# Mutating a nanobody against a DUF493 family protein

The target is a DUF493 family protein from Bacteroidota.

Target sequence: MTEDELKKFKEKLVETTTFPSVYMFKFIVPSEHRNIALVENLFEEEADIHTKESESGKYISITATQVAMNAEEILHIYKKASEVKGIIFL

Starting nanobody, numbered sequentially along the chain rather than by an antibody scheme: QLQLVESGGGLVQAGGSMRLSCAASRNIDDYEGGWHRQAPGKQRELVAKITIIQSNYADSVKGRFTISRDNTKNTVYLQMNSLKVEDTAVYYCAALDILKDKEYWGQGTQVTVSS

Modelled complex:
């Protein structure tokens, strides 16, 4: 994930969101237990997290909902999540 | 069934610009959006793809084309600048449901770049 992608996403996020906000992250990772743990550790204990395997079994969908006080909290999670190889942000 | 309808194609002079739109019949937030093209006598090739944050481009279009999406309108866009005759093709919109491993396609829109 490039700095340009982050900048464009931040601009869109600020334009479309009033903070504090309940924000839903939708991440897709290769189907490995390690990837699930890495992603789940990014969220607060109070986060509402659901996982679902893709029909092919190749991927795990992780949907996490939590309150964000500002755009930087959301961006921080995307930055950390980008360290997971093969992650897709929906 | 998800339906995709491309618009915005036509005839343009080399060096010109054109914007393609792809309207989806329903919400596509959970899809990877994409644009592909097929020139006469060639195989269909990926031009660009996009999720909420990530975008990727074919090397032949980097710096000239920009993919974007507006989820409130269920629409994916392709802004094409500095067009070349080589960009002449039928452009197809695609949406990939990664979880179901299912891809949906539009019928295509012709882009013709004249010198």
């Amino acid at each position: 994930m490039t700095e340009d992608e982050l900048k464009k996403f931040k601009e869109k996020l600020v334009e479309t969101t009033t903070f504090p906000s309940v924000y839903m992250f939708k991440f897709i990772v290769p189907s490995e237990h390690r990837n699930i743990a890495l992603v789940e550790n990014l969220f607060e204990e109070e986060a509402d997290i659901h996982t679902k395997e893709s029909e092919s079994g190749k991927y795990i969908s992780i949907t996490a909902t939590q309150v964000a006080m500002n755009a930087e909290e959301i961006l921080h999670i995307y930055k950390k999540a980008s360290e997971v190889k093969g992650i897709i942000f929906l | 069934q998800l339906q995709l309808v491309e618009s915005g194609g036509g005839l343009v002079q080399a060096g010109g610009s054109m914007r393609l739109s792809c309207a989806a019949s329903r919400n596509i937030d959970d899809y990877e959006g994409g644009w592909h093209r097929q020139a006469p006598g060639k195989q269909r090739e990926l031009v660009a793809k996009i999720t909420i944050i990530q975008s990727n481009y074919a090397d032949s279009v980097k710096g000239r084309f920009t993919i974007s999406r507006d989820n409130t309108k269920n629409t994916v866009y392709l802004q094409m600048n500095s067009l070349k005759v080589e960009d002449t093709a039928v452009y197809y919109c695609a949406a990939l449901d990664i979880l179901k491993d299912k891809e949906y396609w539009g019928q295509g829109t012709q882009v013709t770049v004249s010198s």

Every structure and outcome here is a computed prediction, with no experiment to confirm it.

## 1. Y31G/I53L/I98N/K100R

In the starting binder, Tyr31 in CDR1 grazes target Leu90, and Ile53 in CDR2 rests against target Met1, Phe9, Tyr78 and Phe89. In CDR3, Ile98 meets target Tyr59 and Ile88, while Lys100 lies against target Glu55. What would you expect Y31G/I53L/I98N/K100R to do to binding?

Probably weaken it greatly. The mutant has no reliable placement on the target, so its contacts cannot explain why. Putting polar asparagine on a hydrophobic patch and flexible glycine in CDR1 may both contribute.

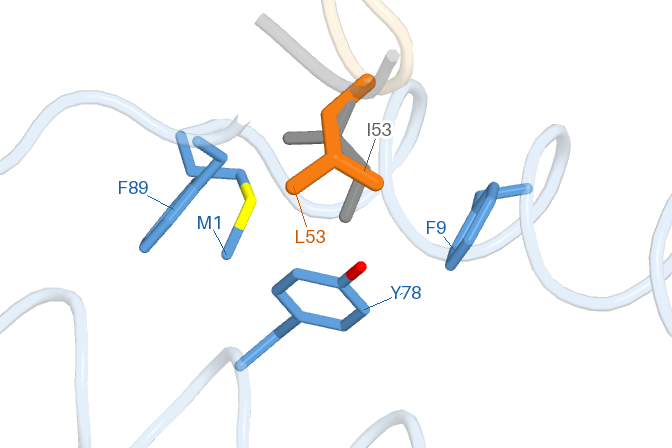
I53L with target Met1, Phe9, Tyr78 and Phe89, showing the old side chain in gray, the new one in orange and the target's residues in blue. Dashes in these pictures mark polar contacts in a single prediction; the text goes by what most predictions agree on, which may be fewer bonds.

## 2. D30W/K100Y

Binder Asp30 forms a salt bridge with target Lys26, and binder Lys100 touches target Glu55. Should we expect the aromatic rings of D30W/K100Y to boost binding?

No, expect a steep decline, with no trustworthy bound structure. Each mutation removes a charge that complements its target neighbor, a plausible cost that cannot be divided between them.

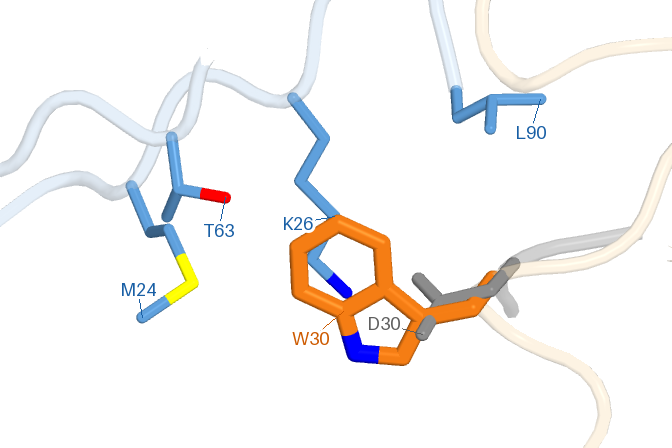
D30W with target Met24, Lys26, Thr63 and Leu90.

## 3. S55A

Binder Ser55, in CDR2, hydrogen-bonds through its backbone to target Glu5. If you tried S55A, what outcome would you anticipate?

A decline in predicted binding. Ala55 only brushes Glu5, and binder Gln54 loses its hydrogen bond to the backbone of target Ile87. Neither bond uses the serine hydroxyl, so its removal probably acts by shifting the loop.

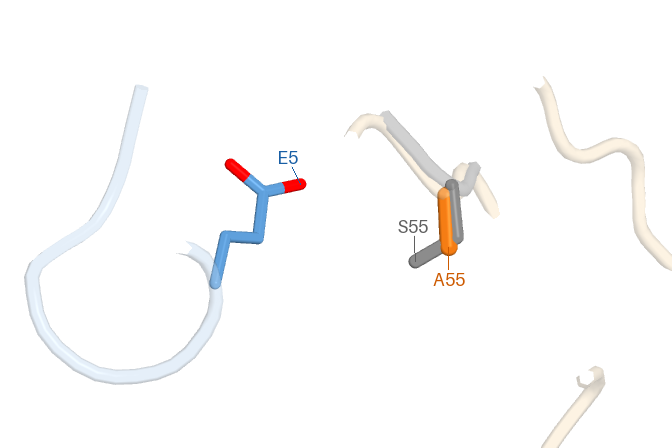
S55A beside target Glu5.

## 4. I52W

Binder Ile52, also in CDR2, sits against target Phe9, Phe89 and Leu90. Is the I52W mutant predicted to bind worse?

Yes, worse. Trp52 keeps Phe9 and Leu90 but trades Phe89 for target Tyr78. Binder Asp101 gains a hydrogen bond to target Ser56, while binder Gln54 and Ser55 lose theirs to target Ile87 and Glu5. The bulky ring seems to displace the surrounding loop.

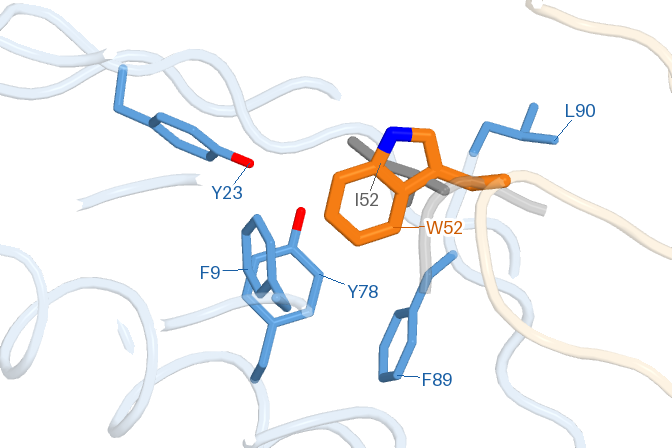
I52W among target Phe9, Tyr23, Tyr78, Phe89 and Leu90.

## 5. G33V/T51S

Binder Gly33 has no lasting target contact, whereas Thr51 in CDR2 hydrogen-bonds to the backbone of target Phe89. Were the binder to carry G33V/T51S, how would it fare against the starting design, still the best so far?

Likely worse. Val33 finds no steady partner, and Ser51 only skims Phe89. Binder Gln54 now touches target Glu5 but loses its bonds to the backbone of target Ile87 and Phe89. A hydroxyl alone may not hold CDR2 in place, though the valine could equally be responsible.

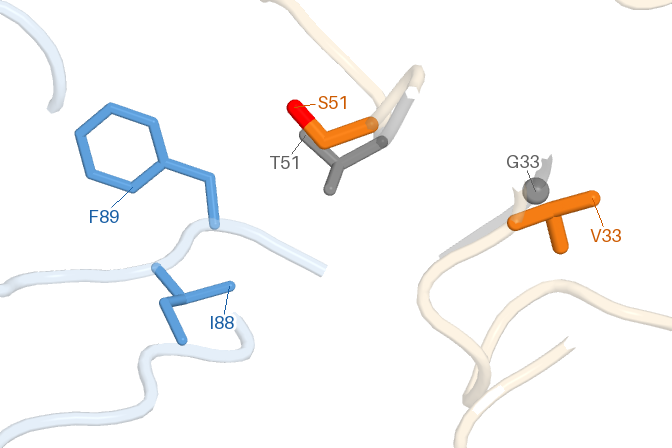
T51S and G33V with target Ile88 and Phe89.

## 6. D29E/D30G/I53R/S55T

Binder Asp29 grazes target Leu90, and Asp30 pairs with target Lys26. Binder Ile53 covers the target's aromatic patch of Phe9, Tyr78 and Phe89, and Ser55 bonds to target Glu5. What would you expect D29E/D30G/I53R/S55T to do, if anything?

Probably weaken binding severely. No dependable complex emerges. Losing the salt bridge and placing a charge on a hydrophobic surface are both reasonable suspects.

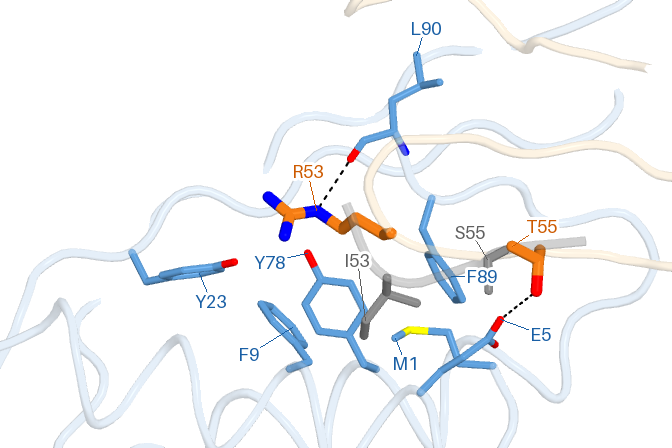
I53R and S55T with target residues including Met1, Glu5, Phe9, Tyr78 and Phe89.

## 7. Y31L/I53F/Q54E/K100R

Binder Gln54 leans on target Phe89 and bonds to the target backbone there and at Ile87. Binder Tyr31, Ile53 and Lys100 lie by the target's Leu90, aromatic patch and Glu55, respectively. Should we expect Y31L/I53F/Q54E/K100R to strengthen binding?

No, expect a large drop, with a placement too uncertain to interpret. Glutamate lacks the amide that lets glutamine donate hydrogen bonds to a backbone, which may matter in this design, but no single mutation can be blamed.

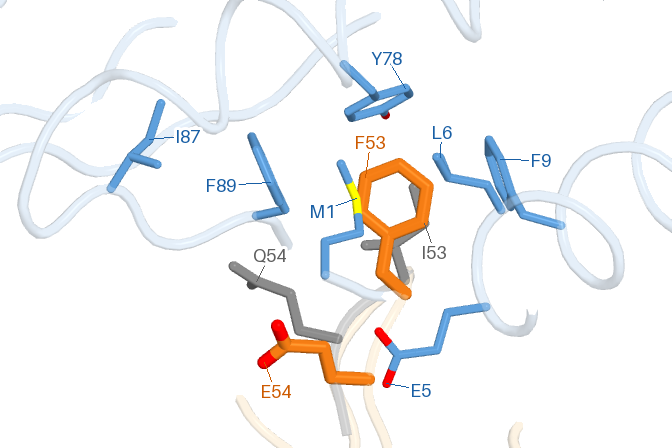
I53F and Q54E with target residues including Met1, Phe9, Tyr78, Ile87 and Phe89.

## 8. D29K/Y31F/I53H/S55H

Binder Asp29 and Tyr31 lightly touch target Leu90, Ile53 occupies the aromatic patch, and Ser55 bonds to target Glu5. What would you anticipate from trying D29K/Y31F/I53H/S55H?

A sharp fall in predicted binding, and no credible bound arrangement. Histidine may be too polar at 53 or too large at 55, and the reversed charge at 29 is another possible cause.

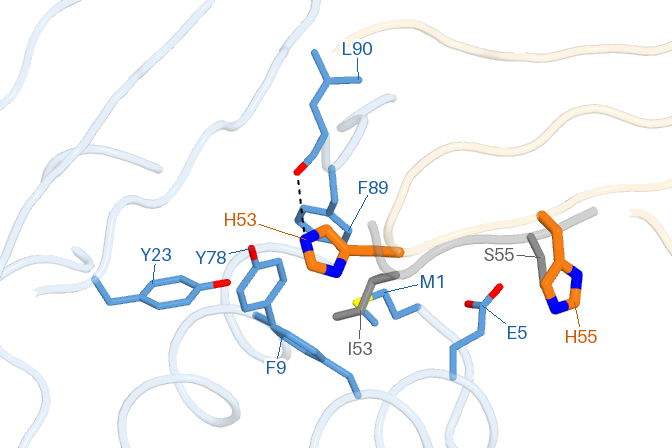
I53H and S55H with target residues including Met1, Glu5, Phe9, Tyr78 and Phe89.

## 9. T51V

T51V swaps a hydroxyl for a methyl group on the binder threonine that bonds to the backbone of target Phe89. How would this mutant compare with the best design so far?

Likely far worse, as it no longer settles convincingly on the target. Valine has nearly the shape of threonine, so the hydroxyl appears important to this version of CDR2. Its loss would leave a methyl group facing a polar backbone.

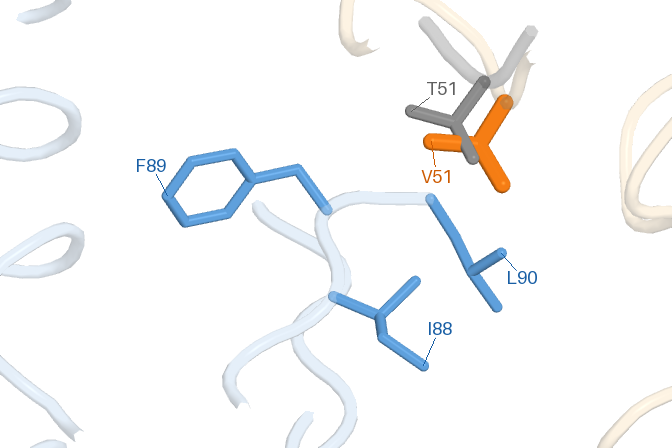
T51V with target Ile88, Phe89 and Leu90.

## 10. I53L/L99N

Binder Ile53 sits on the aromatic patch. Leu99 in CDR3 nestles against target Ile28, Ser54 and Ser61, and its backbone bonds to that of target Glu55. Is I53L/L99N expected to bind worse?

Yes, it is. Leu53 keeps the isoleucine's partners, but Asn99 retains only the backbone bond, and binder Ser55 loses its bond to target Glu5. Lost hydrophobic packing at 99 is a likely explanation, although the mutations are not separated.

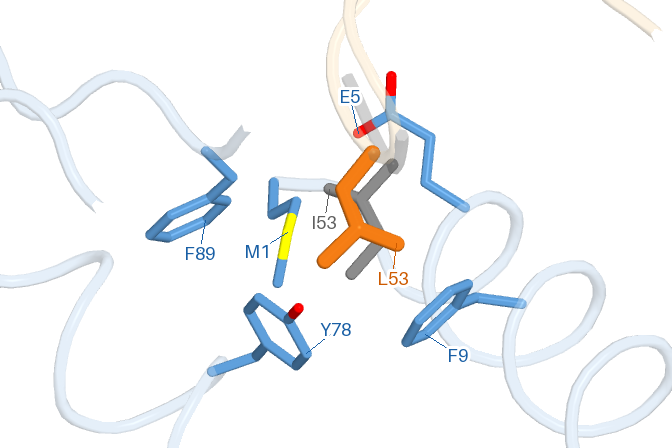
I53L with target Met1, Glu5, Phe9, Tyr78 and Phe89.

## 11. I52L

I52L moves the branch point of the binder side chain that touches target Phe9, Phe89 and Leu90. What, if anything, would you expect that to do to binding?

Probably strengthen it, and this mutant becomes the best design so far. Leu52 contacts target Phe9, Tyr78 and Leu90 and forms a backbone-to-backbone hydrogen bond with Phe89. Binder Thr51 also gains contact with target Ile88. Branching farther from the main chain may let the two backbones approach more closely.

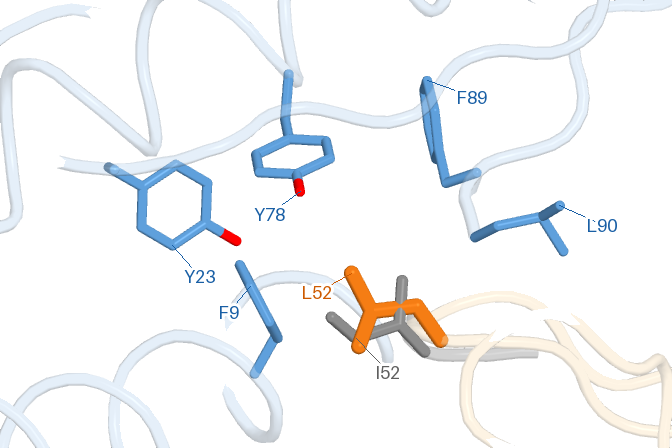
I52L among target Phe9, Tyr23, Tyr78, Phe89 and Leu90.

## 12. L99H

With I52L carried forward, binder Leu99 still rests on target Ile28, Ser54 and Ser61. Should we expect a boost from L99H?

No, expect much weaker binding. His99 keeps the backbone bond to target Glu55 but loses the side-chain packing, and a new contact between binder Thr51 and target Leu90 does not compensate. As with asparagine, a polar side chain seems poorly suited to this spot.

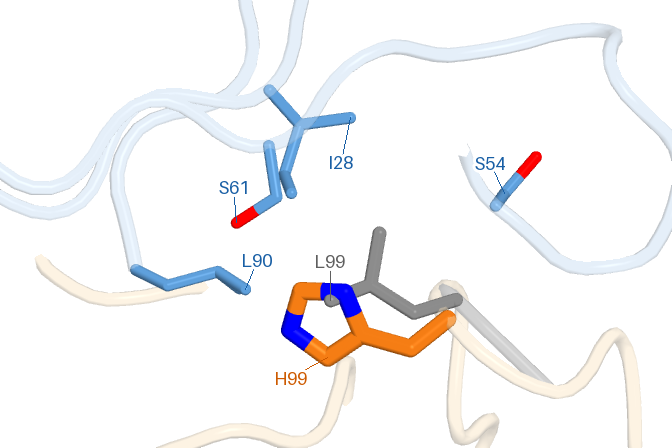
L99H with target Ile28, Ser54, Ser61 and Leu90.

## 13. I53F/L99M

Binder Ile53 now touches target Met1, Glu5 and the aromatic patch, while Leu99 meets target Ile28, Ser54 and Ser61. If you tried I53F/L99M, what would you anticipate?

An improvement in predicted binding, so both mutations are kept. Phe53 exchanges Glu5 for target Leu6 and retains the rest. Met99 preserves the leucine's contacts, including the backbone bond, and also reaches target Glu53. Both remain hydrophobic while extending farther, so either or both could supply the gain.

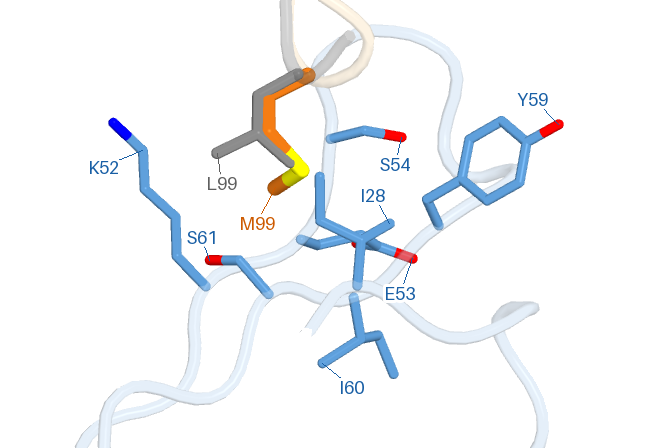
L99M with target residues including Ile28, Glu53, Ser54 and Ser61.

## 14. L52F

Binder Leu52 fits against target Phe9, Tyr78, Phe89 and Leu90, with its backbone bonded to that of Phe89. Is the L52F mutant predicted to bind worse?

Yes, worse. Phe52 touches the same residues but loses the backbone bond, and binder Ser55 loses a hydrogen bond to target Glu5. Together with the tryptophan result, this suggests that an aromatic ring here is too bulky for CDR2 to sit closely.

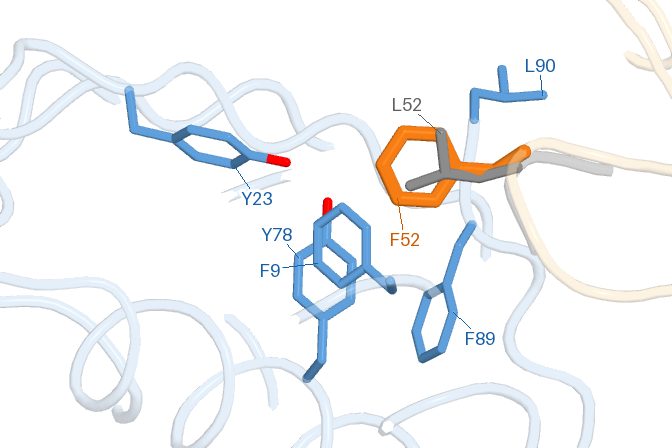
L52F among target Phe9, Tyr23, Tyr78, Phe89 and Leu90.

## 15. Y31L/G33V/T51A/F53I

Binder Tyr31 and Gly33 have no steady target partners. Thr51 touches target Ile88 and Leu90 and bonds to the Phe89 backbone, while Phe53 covers target Met1, Leu6 and the aromatic patch. Were the binder to carry Y31L/G33V/T51A/F53I, how would it fare?

Likely on par with the best design so far, which stays. Leu31 grazes Leu90, Val33 remains unengaged, Ala51 only brushes Ile88 and Phe89, and Ile53 trades Leu6 for target Glu5. The threonine's bond seems dispensable here, perhaps because binder Leu52 now secures the backbone, or because alanine fits where valine cannot.

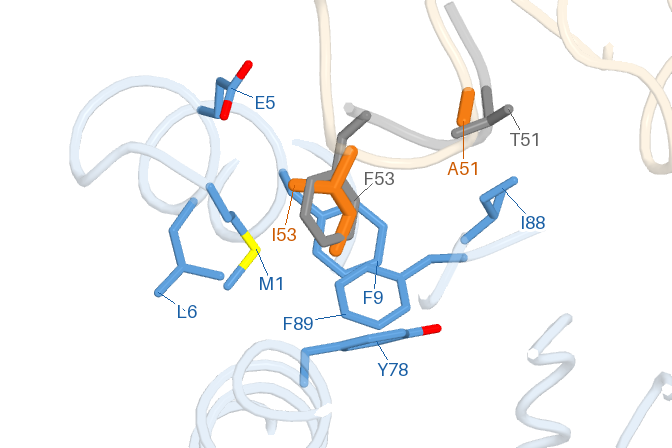
F53I and T51A with target residues including Met1, Leu6, Phe9, Ile88 and Phe89.

## 16. Y31L

Binder Tyr31 makes no persistent contact with the target. What would you expect Y31L alone to do to binding?

Probably nothing, and the mutation is not kept. Leu31 has no persistent contact either, so there appears to be little to gain or lose.

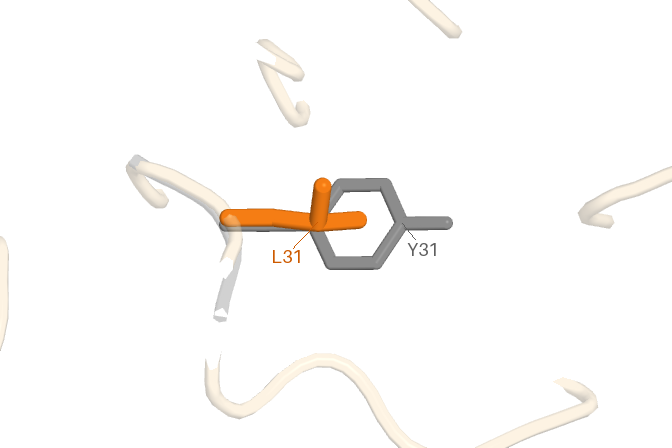
Y31L, with no target residue near enough to be drawn.

## 17. D30K/L52I

Binder Asp30 pairs with target Lys26, and Leu52 holds the aromatic patch, target Leu90 and the Phe89 backbone. Should we expect D30K/L52I to improve binding?

No, expect a large decline. Lys30 loses the salt bridge and merely skims Leu90, while Ile52 gives up target Tyr78 and the backbone bond. Isoleucine has already been less favored than leucine here, and a positive charge near Lys26 probably adds to the cost.

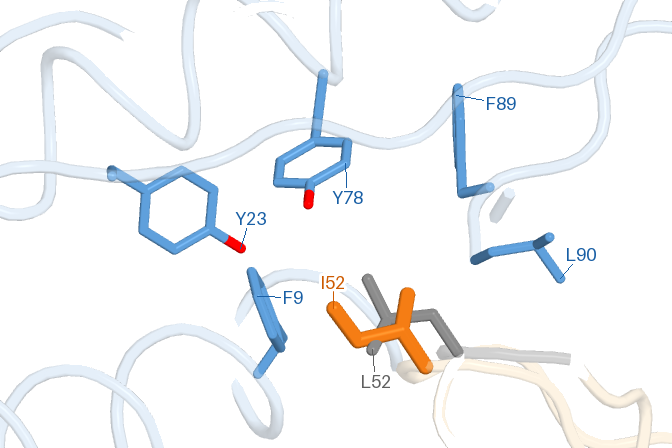
L52I among target Phe9, Tyr23, Tyr78, Phe89 and Leu90.

## 18. S55A

Binder Ser55 now bonds to target Glu5 through both its backbone and its side chain. What outcome would you anticipate from S55A in this setting?

Essentially no change in predicted binding, so the best design so far stands. Ala55 lacks the hydroxyl but keeps the backbone bond, which the same mutation loses in the starting design. The remodeled CDR2 may be seated firmly enough to do without serine.

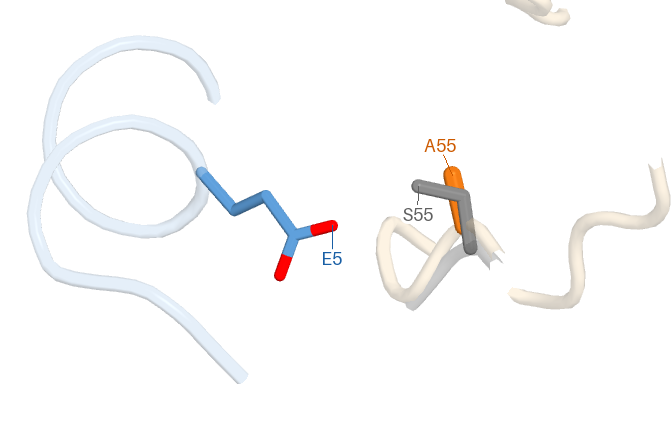
S55A next to target Glu5.

## 19. E32V/Q54E/S55A/K100R

Binder Glu32 has no stable target contact, and Gln54 leans on target Phe89 and bonds to its backbone. Ser55 bonds to target Glu5, and Lys100 touches target Glu55. Is E32V/Q54E/S55A/K100R predicted to bind worse?

No, better, and all four mutations are kept. Val32 grazes target Leu90, Ala55 keeps the backbone bond to Glu5, and Arg100 stays against target Glu55. Binder Glu54 still touches Phe89 but now contacts target Met1 and bonds to its backbone instead, despite sitting near the like charge of Glu5. That new attachment may help, as may removing the charge at 32, but neither is isolated.

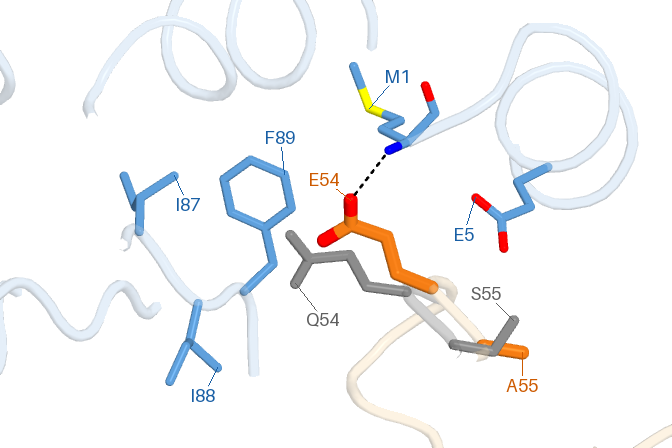
Q54E and S55A with target Met1, Glu5, Ile87, Ile88 and Phe89.

## What the predictions favor

The best design overall carries E32V/I52L/I53F/Q54E/S55A/L99M/K100R. It is predicted to bind far better than the start, with a confidently modeled interface.

Final sequence: QLQLVESGGGLVQAGGSMRLSCAASRNIDDYVGGWHRQAPGKQRELVAKITLFEANYADSVKGRFTISRDNTKNTVYLQMNSLKVEDTAVYYCAALDIMRDKEYWGQGTQVTVSS

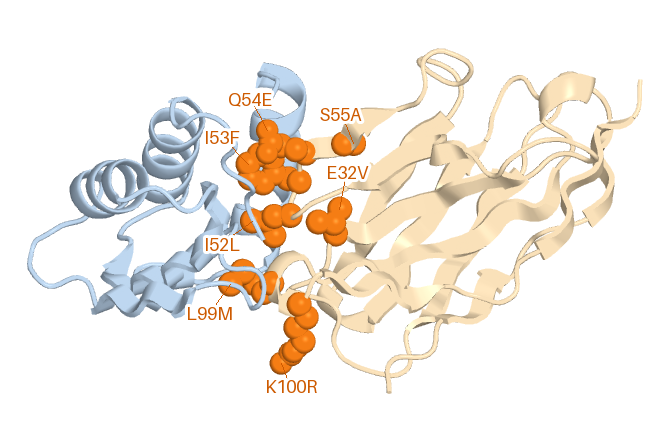
The whole final complex, with the target pale blue, the binder pale orange and the side chains that differ from the start as orange spheres.

The predictions favor a hydrophobic CDR2 over target Phe9, Tyr78 and Phe89. Leucine at binder position 52 has the clearest support, combining close packing with a backbone bond that isoleucine, phenylalanine and tryptophan lack. Position 53 suits phenylalanine or isoleucine. Arginine and histidine there appear only in poorly faring combinations.

In CDR3, they favor methionine or leucine at 99, against target Ile28, Ser54 and Ser61, with a backbone bond to target Glu55. Histidine, and probably asparagine, are best avoided there. On either side, binder Ile98 covers target Ile28, Tyr59 and Ile88, and lysine or arginine at 100 lies along target Glu55. The final model also has a backbone hydrogen bond from framework Arg69 to target Lys12.

In CDR1, they favor keeping Asp30 opposite target Lys26. Every mutant replacing it is predicted to bind far worse, though each carries other mutations too. Position 31 accepts tyrosine or leucine.

The polar positions of CDR2 depend on their surroundings. Thr51 and Ser55 matter in the starting design yet appear replaceable by alanine later, and Q54E occurs in both a large loss and a gain. The predictions therefore favor preserving these hydrogen bonds until the hydrophobic side chains are well seated.